Nanobody edits against a glutaredoxin domain-containing protein

The target is a glutaredoxin domain-containing protein with this sequence: MNVKVYSKVNCFPCKLTKRWLSEHNVNYDYEEFDPKEEADYAVVRERLMEYGFMSFPVVTITDDENNVINKWSGFAPNKLKSLIK

The starting nanobody, numbered sequentially along its chain, is: QVQLQESGGGLVQAGGSLRLSCAASGTTISLYAFGWYRQAPGKERELVAGITSATITDYADSVKSRFTISRDNAKNTVYLQMNSLKPEDTAVYYCAAQDLPNNFDTYWGQGTQVTVSS

Backbone model:
């Protein structure tokens, strides 16, 4: 099970999500996008919107075969709890 | 449009206190997360304190125990109480609204200057 967080520079809800995962000993990958890097940021933002995400952070959960098990946007403690037993 | 206006900045001696206010208009703040950020000359903007709609707070290590973020939903205002101020706290302080529906962007205020003299 692979947890990935997509975030942006200067994002308090992204920091909360990262903190929650770390405090609960969940391994995760974290990728941070900088709005000042306009071309790269616009591509990522548009791609995330096409998949129906509404805001940063975006969290995706994949299995070892890279199938998406779950995904959501925003700081969501109730959904994050599903990653611990 | 959502608009944020900071106030309460100024010049203060080291060890002193200031209270910053962030008044919101064009929306109600009750369901959104807010953050106070600061930017000193020549440095990148950094998160100082944040608060969720559920009043969960977090602080930068450099300001823990000295600064307190709070919100008053009835006044549509977020506050930053700043105690035991140090010269390194000198910066422009910005209020930010995040987690707004259908918006990947952050709404920023115009900023308020805080200057702490030694």
């Amino acid at each position: 099970m692979n947890v990935k967080v997509y975030s942006k520079v200067n994002c308090f809800p992204c920091k909360l999500t990262k903190r929650w995962l770390s405090e609960h000993n969940v391994n995760y990958d974290y990728e941070e996008f900088d709005p000042k890097e306009e071309a790269d940021y616009a591509v990522v933002r548009e791609r995330l919107m096409e998949y129906g995400f509404m805001s940063f952070p975006v969290v995706t959960i994949t299995d070892d075969e890279n199938n998406v098990i779950n995904k959501w946007s925003g700081f969501a403690p109730n959904k994050l709890k599903s990653l611990i037993k | 449009q959502v608009q944020l206006q900071e106030s309460g900045g100024g010049l203060v001696q080291a060890g002193g206190s200031l209270r910053l206010s962030c008044a919101a208009s064009g929306t109600t703040i009750s369901l959104y997360a807010f953050g106070w950020y600061r930017q000193a000359p020549g440095k990148e903007r950094e998160l100082v304190a944040g608060i969720t709609s559920a009043t969960i707070t977090d602080y930068a290590d450099s300001v823990k125990s000295r600064f307190t973020i709070s919100r008053d939903n009835a006044k549509n205002t977020v506050y930053l109480q700043m105690n035991s101020l140090k010269p390194e706290d000198t910066a422009v302080y910005y209020c930010a609204a995040q987690d707004l529906p259908n918006n990947f962007d952050t709404y920023w205020g115009q900023g308020t200057q805080v200057t702490v003299s030694s």

All structures and binding effects here are predictions from modelled interfaces, not measurements.

What does F104D do in the binder's CDR3?

Result: The variant is far less likely to bind, by the model. In the starting design, our first incumbent, Phe104 lies against the target's Arg45, Leu48, Met49, Phe53, Met54, Ser55 and Phe56. With aspartate, no reliable pose emerges. A small, charged side chain probably cannot replace an aromatic ring in this largely hydrophobic pocket.

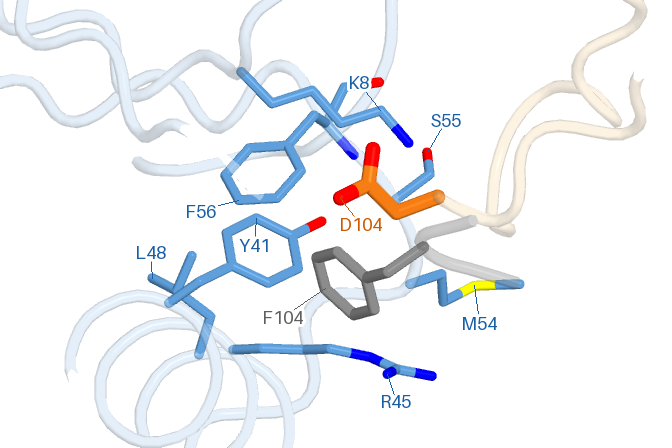
F104D laid onto the earlier pose, with the old side chain gray, the new one orange and target residues, including Leu48, Met54 and Phe56, blue. Each close-up shows one of several predicted models, with close polar atoms joined by dashes; the text goes by what most predictions agree on, which may be fewer bonds.

How does T57V/F104Q, spanning CDR2 and CDR3, fare?

Result: Predicted binding becomes much less likely. Binder Thr57 only grazes the target's Arg19, whereas Phe104 occupies the pocket, and the variant has no dependable placement. Trading the ring for a polar amide is the likelier cause, though the edits are not separated.

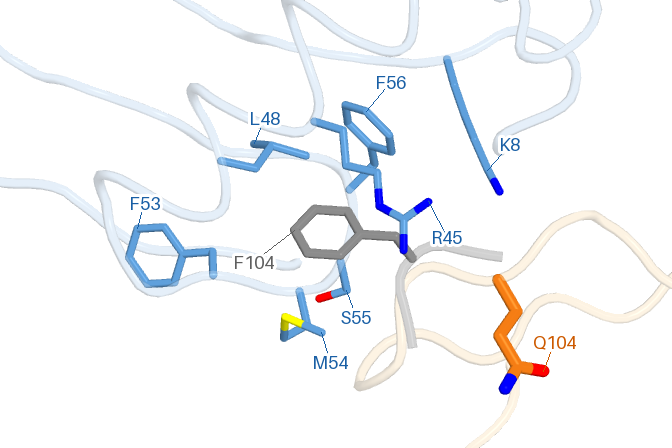
F104Q with target Arg45, Leu48, Met54 and Phe56.

What happens with D105Y, also in CDR3?

Result: The model finds this variant more likely to bind, and it becomes the incumbent. Asp105 skims the target's Lys8, Tyr41 and Arg45, and Tyr105 skims only Lys8, so its own contacts explain little. Nearby, binder Leu100 and Asn103 gain hydrogen bonds to target Ser55, and Asn103's backbone gains one to Lys8, although some contacts with Phe12 and Pro13 disappear. The loop may simply settle more favorably.

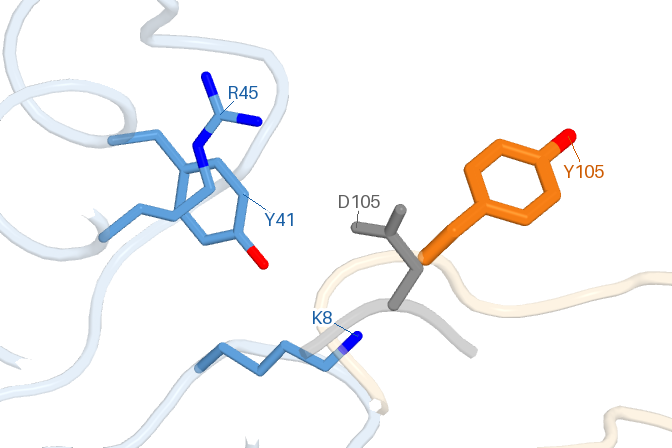
D105Y with target Lys8, Tyr41 and Arg45.

What about L100I in the same loop?

Result: By the model, the variant is less likely to bind than the incumbent. Both leucine and isoleucine make a backbone hydrogen bond to the target's Ser55, so the contacts do not explain the drop. Isoleucine branches closer to the backbone, which might suit this loop less well.

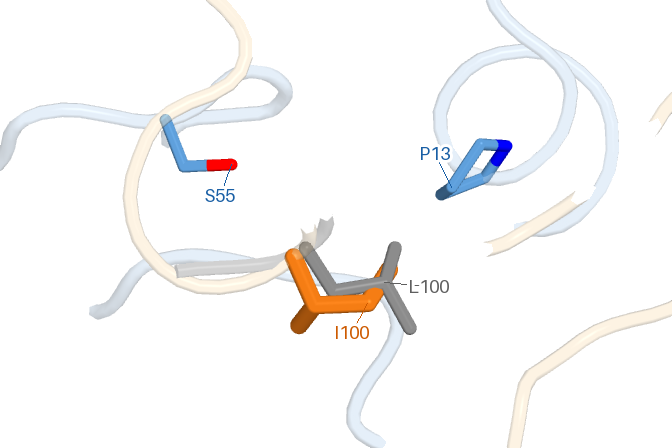
L100I with target Pro13 and Ser55.

What does G50F do in CDR2?

Result: The modelled chance of binding falls sharply. Binder Gly50 has only glancing contact with the target's Phe12, and with phenylalanine the model cannot settle on a complex. The ring may be hard to accommodate among this incumbent's neighboring side chains, but no pose is firm enough to show that.

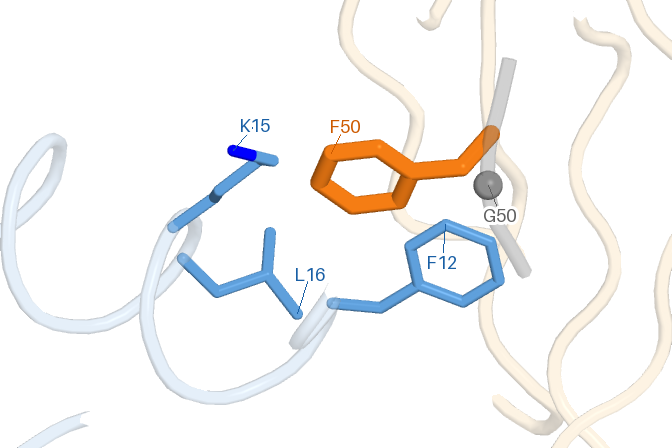
G50F with target Phe12, Lys15 and Leu16.

And G50S, at the same position?

Result: This variant is also far less likely to bind, by the model. The light touch on target Phe12 gives way to an uncertain pose. Serine is small, so bulk alone is a poor explanation; its hydroxyl may be unwelcome beside the aromatic ring.

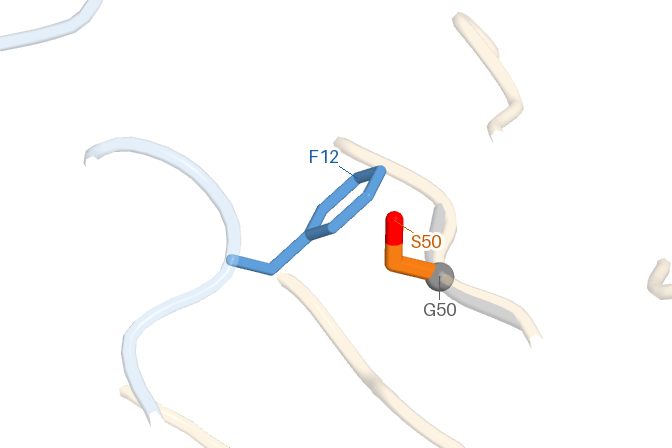
G50S laid onto the earlier pose, with target Phe12.

How does N103Y in CDR3 compare?

Result: The model makes binding much less likely. Binder Asn103 hydrogen-bonds through its backbone to the target's Lys8 and Met54, bonds to Ser55 and the Phe56 backbone, and rests against those last two residues. Tyrosine yields no trustworthy pose, plausibly because it cannot reproduce the compact amide's bonding geometry.

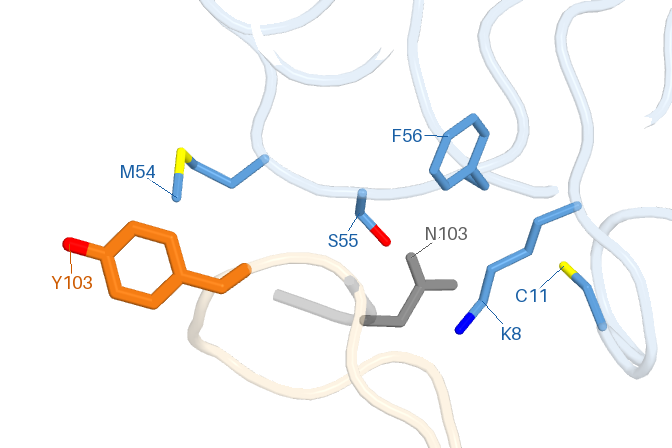
N103Y laid onto the earlier pose, with target Lys8, Met54, Ser55 and Phe56.

What follows from D58S in CDR2?

Result: The variant is predicted to be far less likely to bind. Binder Asp58 forms a salt bridge with the target's Arg19 and also lies against Phe12 and Leu16. Serine is shorter and uncharged, and leaves the complex poorly defined, suggesting that the charge pair helps hold CDR2 against this helix.

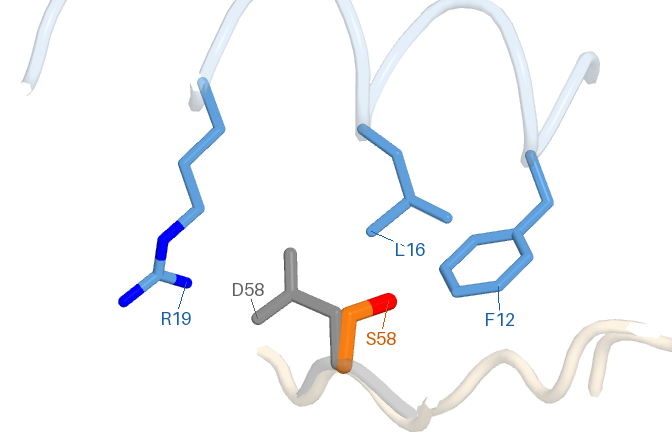
D58S laid onto the earlier pose, with target Phe12, Leu16 and Arg19.

What about T57S, one position earlier?

Result: Binding is again much less likely, by the model. Binder Thr57 merely brushes the target's Phe12 in the incumbent, yet removing a methyl group leaves no reliable pose. The contacts do not account for so large an effect.

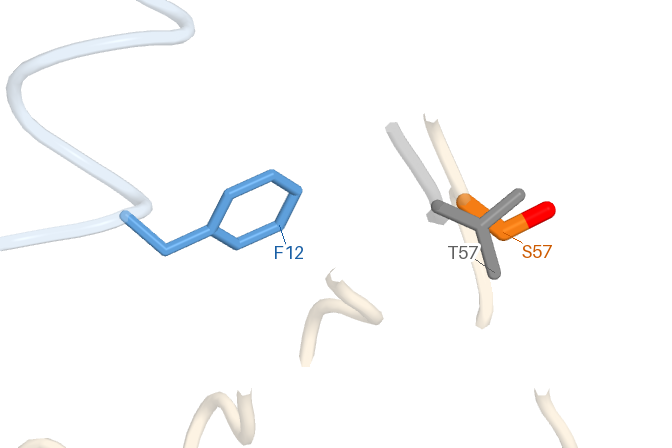
T57S with target Phe12.

How does the CDR3 pair P101Q/N103Y fare?

Result: Its predicted likelihood of binding is far below the incumbent's. Binder Pro101 sits at the fringe of target Met54 and Ser55, while Asn103 carries the hydrogen bonds described above. The variant cannot be placed with confidence. N103Y alone does the same, so we learn only that P101Q does not rescue it.

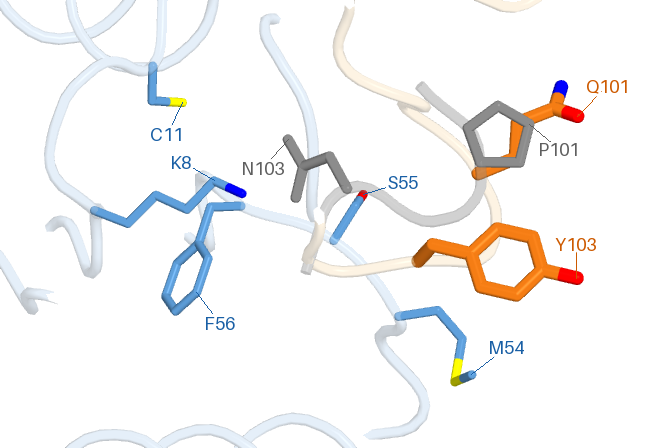
P101Q/N103Y with target Lys8, Met54, Ser55 and Phe56.

What does G50D do in CDR2?

Result: By the model, this variant is much less likely to bind. Glycine's faint contact with target Phe12 is replaced by no clear pose. The target's Lys15 and Arg19 are nearby, but burying a carboxylate beside Phe12 may cost more than their positive charges repay.

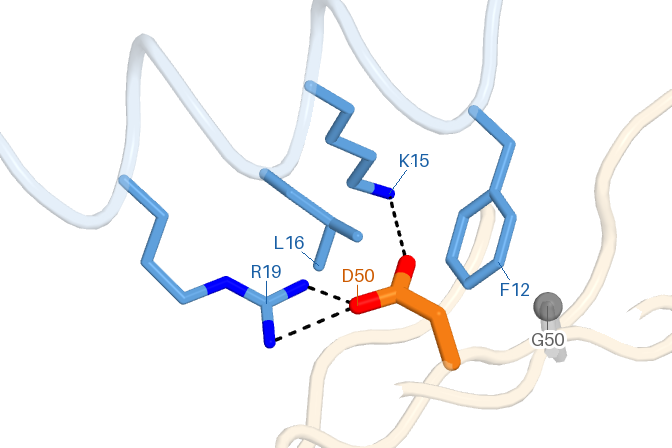
G50D with target Phe12, Lys15, Leu16 and Arg19.

What happens with A33M/D58Q, in CDR1 and CDR2?

Result: The model rates the variant far less likely to bind. Binder Ala33 just reaches the target's Pro13, and Asp58 pairs with Arg19; after the edits, no convincing complex forms. Glutamine cannot make a salt bridge, which echoes D58S, but the larger methionine could also contribute.

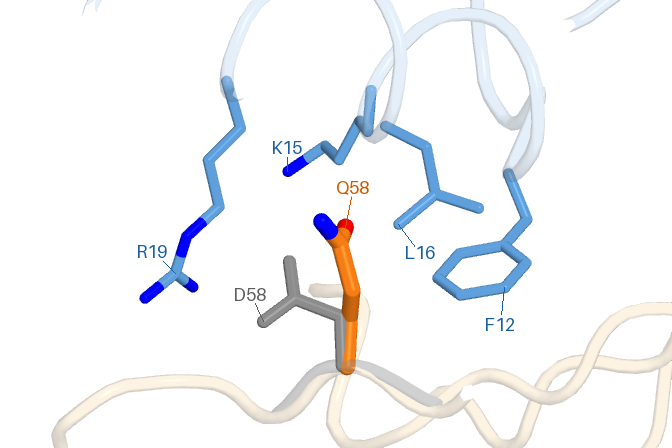
D58Q laid onto the earlier pose, with target Phe12, Lys15, Leu16 and Arg19.

How does Q98D in CDR3 compare?

Result: The variant is more likely to bind, by the model, and replaces the incumbent. Gln98 hydrogen-bonds to the backbone of target Asn10 and Phe12 and leans on Cys11. Asp98 gives these up for a salt bridge with Lys8, while binder Ala33 closes onto Pro13. Pairing with the lysine's charge appears to outweigh the lost contacts.

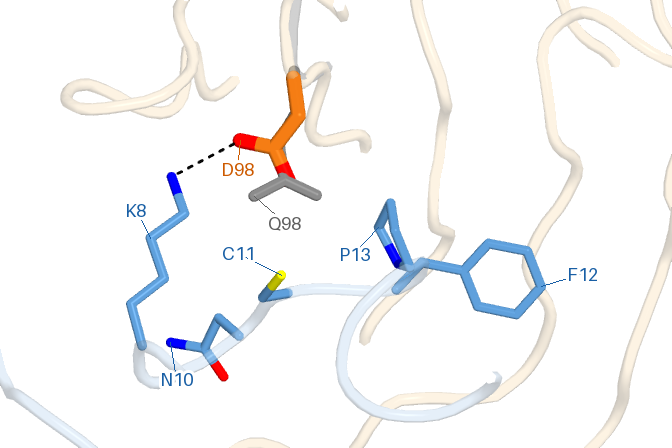
Q98D with target Lys8, Asn10, Cys11 and Phe12.

What comes of I51F/N102R, in CDR2 and CDR3?

Result: Binding becomes less likely in the model. Binder position 51 stays marginal to target Phe12 with either side chain, and Arg102 only grazes the Met54 that Asn102 rests on. Despite some new contacts around target Lys8, Cys11 and Phe12, the Asp98 salt bridge vanishes, along with backbone hydrogen bonds from binder Leu100 and Asn103. A disturbed CDR3 could explain the drop, but neither edit is isolated.

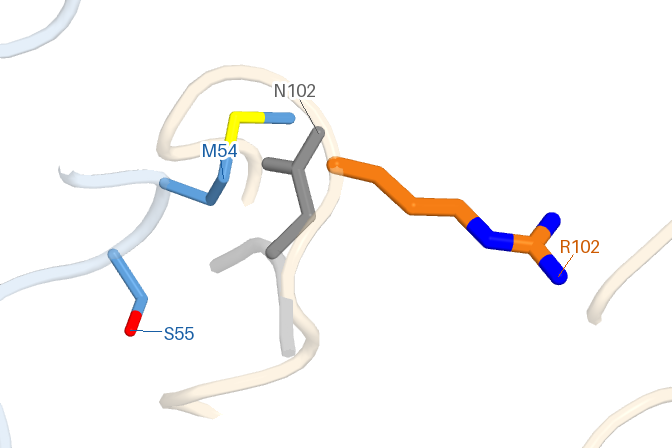
N102R with target Met54 and Ser55.

And T52Y/D98E, in the same two loops?

Result: The model judges this variant more likely to bind, making it the new incumbent. Thr52 contacts only the target's Phe12, whereas Tyr52 spreads over Phe12, Pro13, Leu16 and Phe75, a hydrophobic surface suited to a ring. The longer Glu98 keeps the Lys8 salt bridge while reaching Cys11 and hydrogen-bonding to the Phe12 backbone. Binder Ile56 now meets target Leu16, and Tyr105 meets Pro35 and Tyr41, though a few contacts elsewhere are lost. Either edit, or both, could supply the gain.

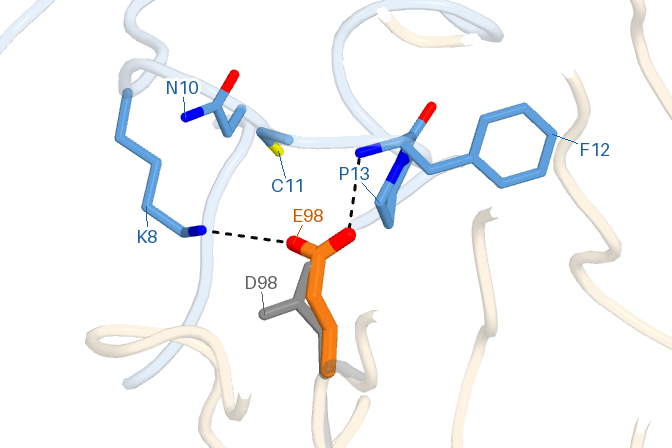
D98E with target Lys8, Cys11 and Phe12.

What does F104N do in CDR3?

Result: The predicted chance of binding drops steeply. Binder Phe104 here nestles among target Arg45, Leu48, Met49, Met54 and Phe56, with a backbone hydrogen bond to Tyr41. Asparagine, like aspartate and glutamine before it, gives no dependable pose, supporting the inference that this pocket needs hydrophobic bulk.

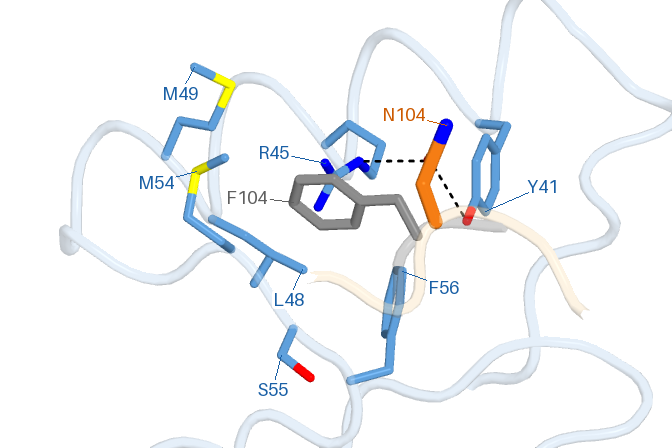
F104N with target Arg45, Leu48, Met49, Met54 and Phe56.

How does D58E in CDR2 fare?

Result: This variant is less likely to bind, by the model. In the current incumbent, Asp58 forms salt bridges with both Lys15 and Arg19 of the target. Glu58 retains Arg19 and adds contact with Leu16 but loses Lys15, and binder Tyr105 slips off Pro35. Keeping the charge may be why the loss is milder than with serine, while the shorter acid seems to fit better.

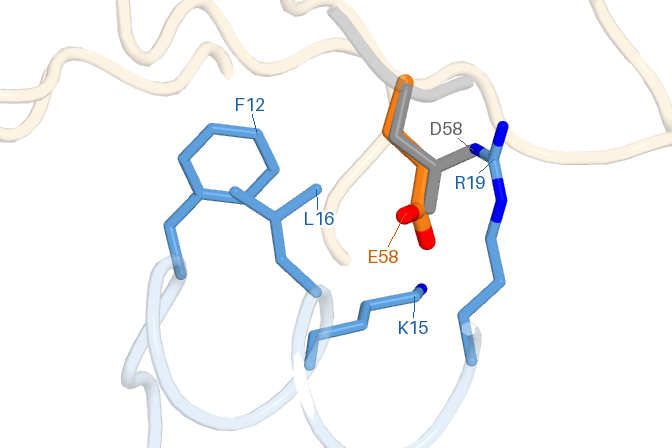
D58E with target Lys15, Leu16 and Arg19.

What does G50F do in CDR2 of the current incumbent?

Result: Now the variant is more likely to bind, by the model, and it becomes the incumbent. Where glycine scarcely reaches the target, Phe50 lies against Phe12, Lys15 and Leu16. Contacts on target Phe12 are redistributed: binder Leu47, Tyr52 and Asp58 release it, while Ala33 and framework Tyr37 take it up. Tyr37 also hydrogen-bonds to Asn10. The earlier G50F variant had Thr52 and Gln98, so Tyr52, Glu98 or both presumably allow an arrangement in which the ring fits.

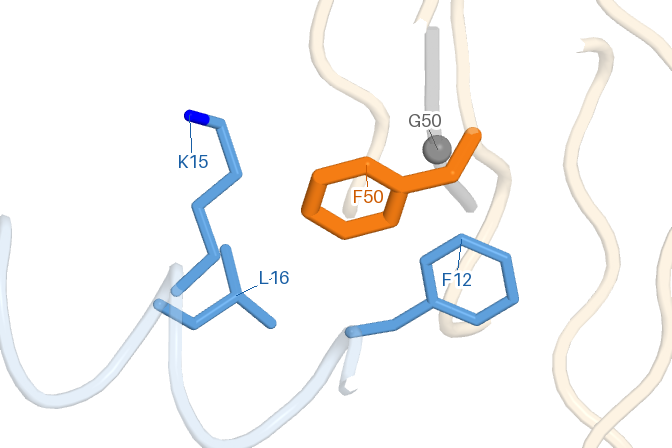
G50F with target Phe12, Lys15 and Leu16.

What about N103P in CDR3?

Result: The model finds binding far less likely. Binder Asn103 lies against target Lys8, Ser55 and Phe56, hydrogen-bonding to Lys8 through its own backbone and to the backbone of Phe56. Proline produces no reliable pose. Like tyrosine it lacks the side-chain amide, and it also restricts the backbone, so it probably disrupts this network.

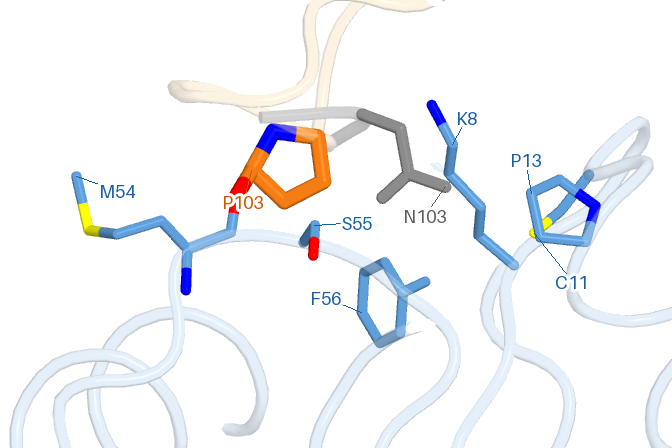
N103P with target Lys8, Ser55 and Phe56.

The best design overall carries G50F/T52Y/Q98E/D105Y. By the model, it is far more likely to bind than the starting nanobody, and its interface is predicted with confidence. Its sequence is: QVQLQESGGGLVQAGGSLRLSCAASGTTISLYAFGWYRQAPGKERELVAFIYSATITDYADSVKSRFTISRDNAKNTVYLQMNSLKPEDTAVYYCAAEDLPNNFYTYWGQGTQVTVSS

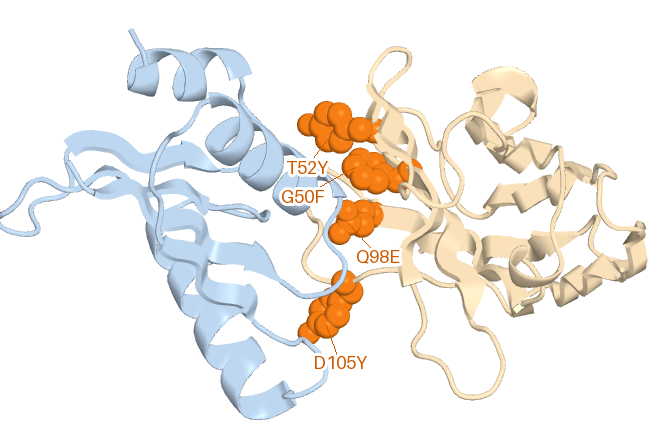
The final complex, with the target pale blue, the binder pale orange and side chains that differ from the start as orange spheres.

For this target, the predictions favor aromatic rings at two hydrophobic sites. Binder Phe104 fills the pocket lined by target Leu48, Met49, Met54 and Phe56, while Phe50 and Tyr52 together cover Phe12, Pro13, Leu16 and Phe75. Phe50 is favored only in the background containing Tyr52 and Glu98. At the edge, binder Tyr105 ends up against target Pro35 and Tyr41, with a hydrogen bond to Arg45.

The predictions also favor acids facing the target's positive charges: an acid at binder position 98 for Lys8, with glutamate in the best design, and aspartate at 58 for Arg19. Binder Asn103 supplies a compact amide that bonds to the target's Phe56 backbone, and framework Tyr37 and Trp108 rest against Asn10.

They argue against polar side chains at binder position 104, tyrosine or proline at 103, and removing the charge or lengthening the side chain at 58. Serine and aspartate at 50 are disfavored in the background tested. Even the conservative T57S and L100I lower the predicted chance of binding, so a residue with little target contact is not necessarily free to change.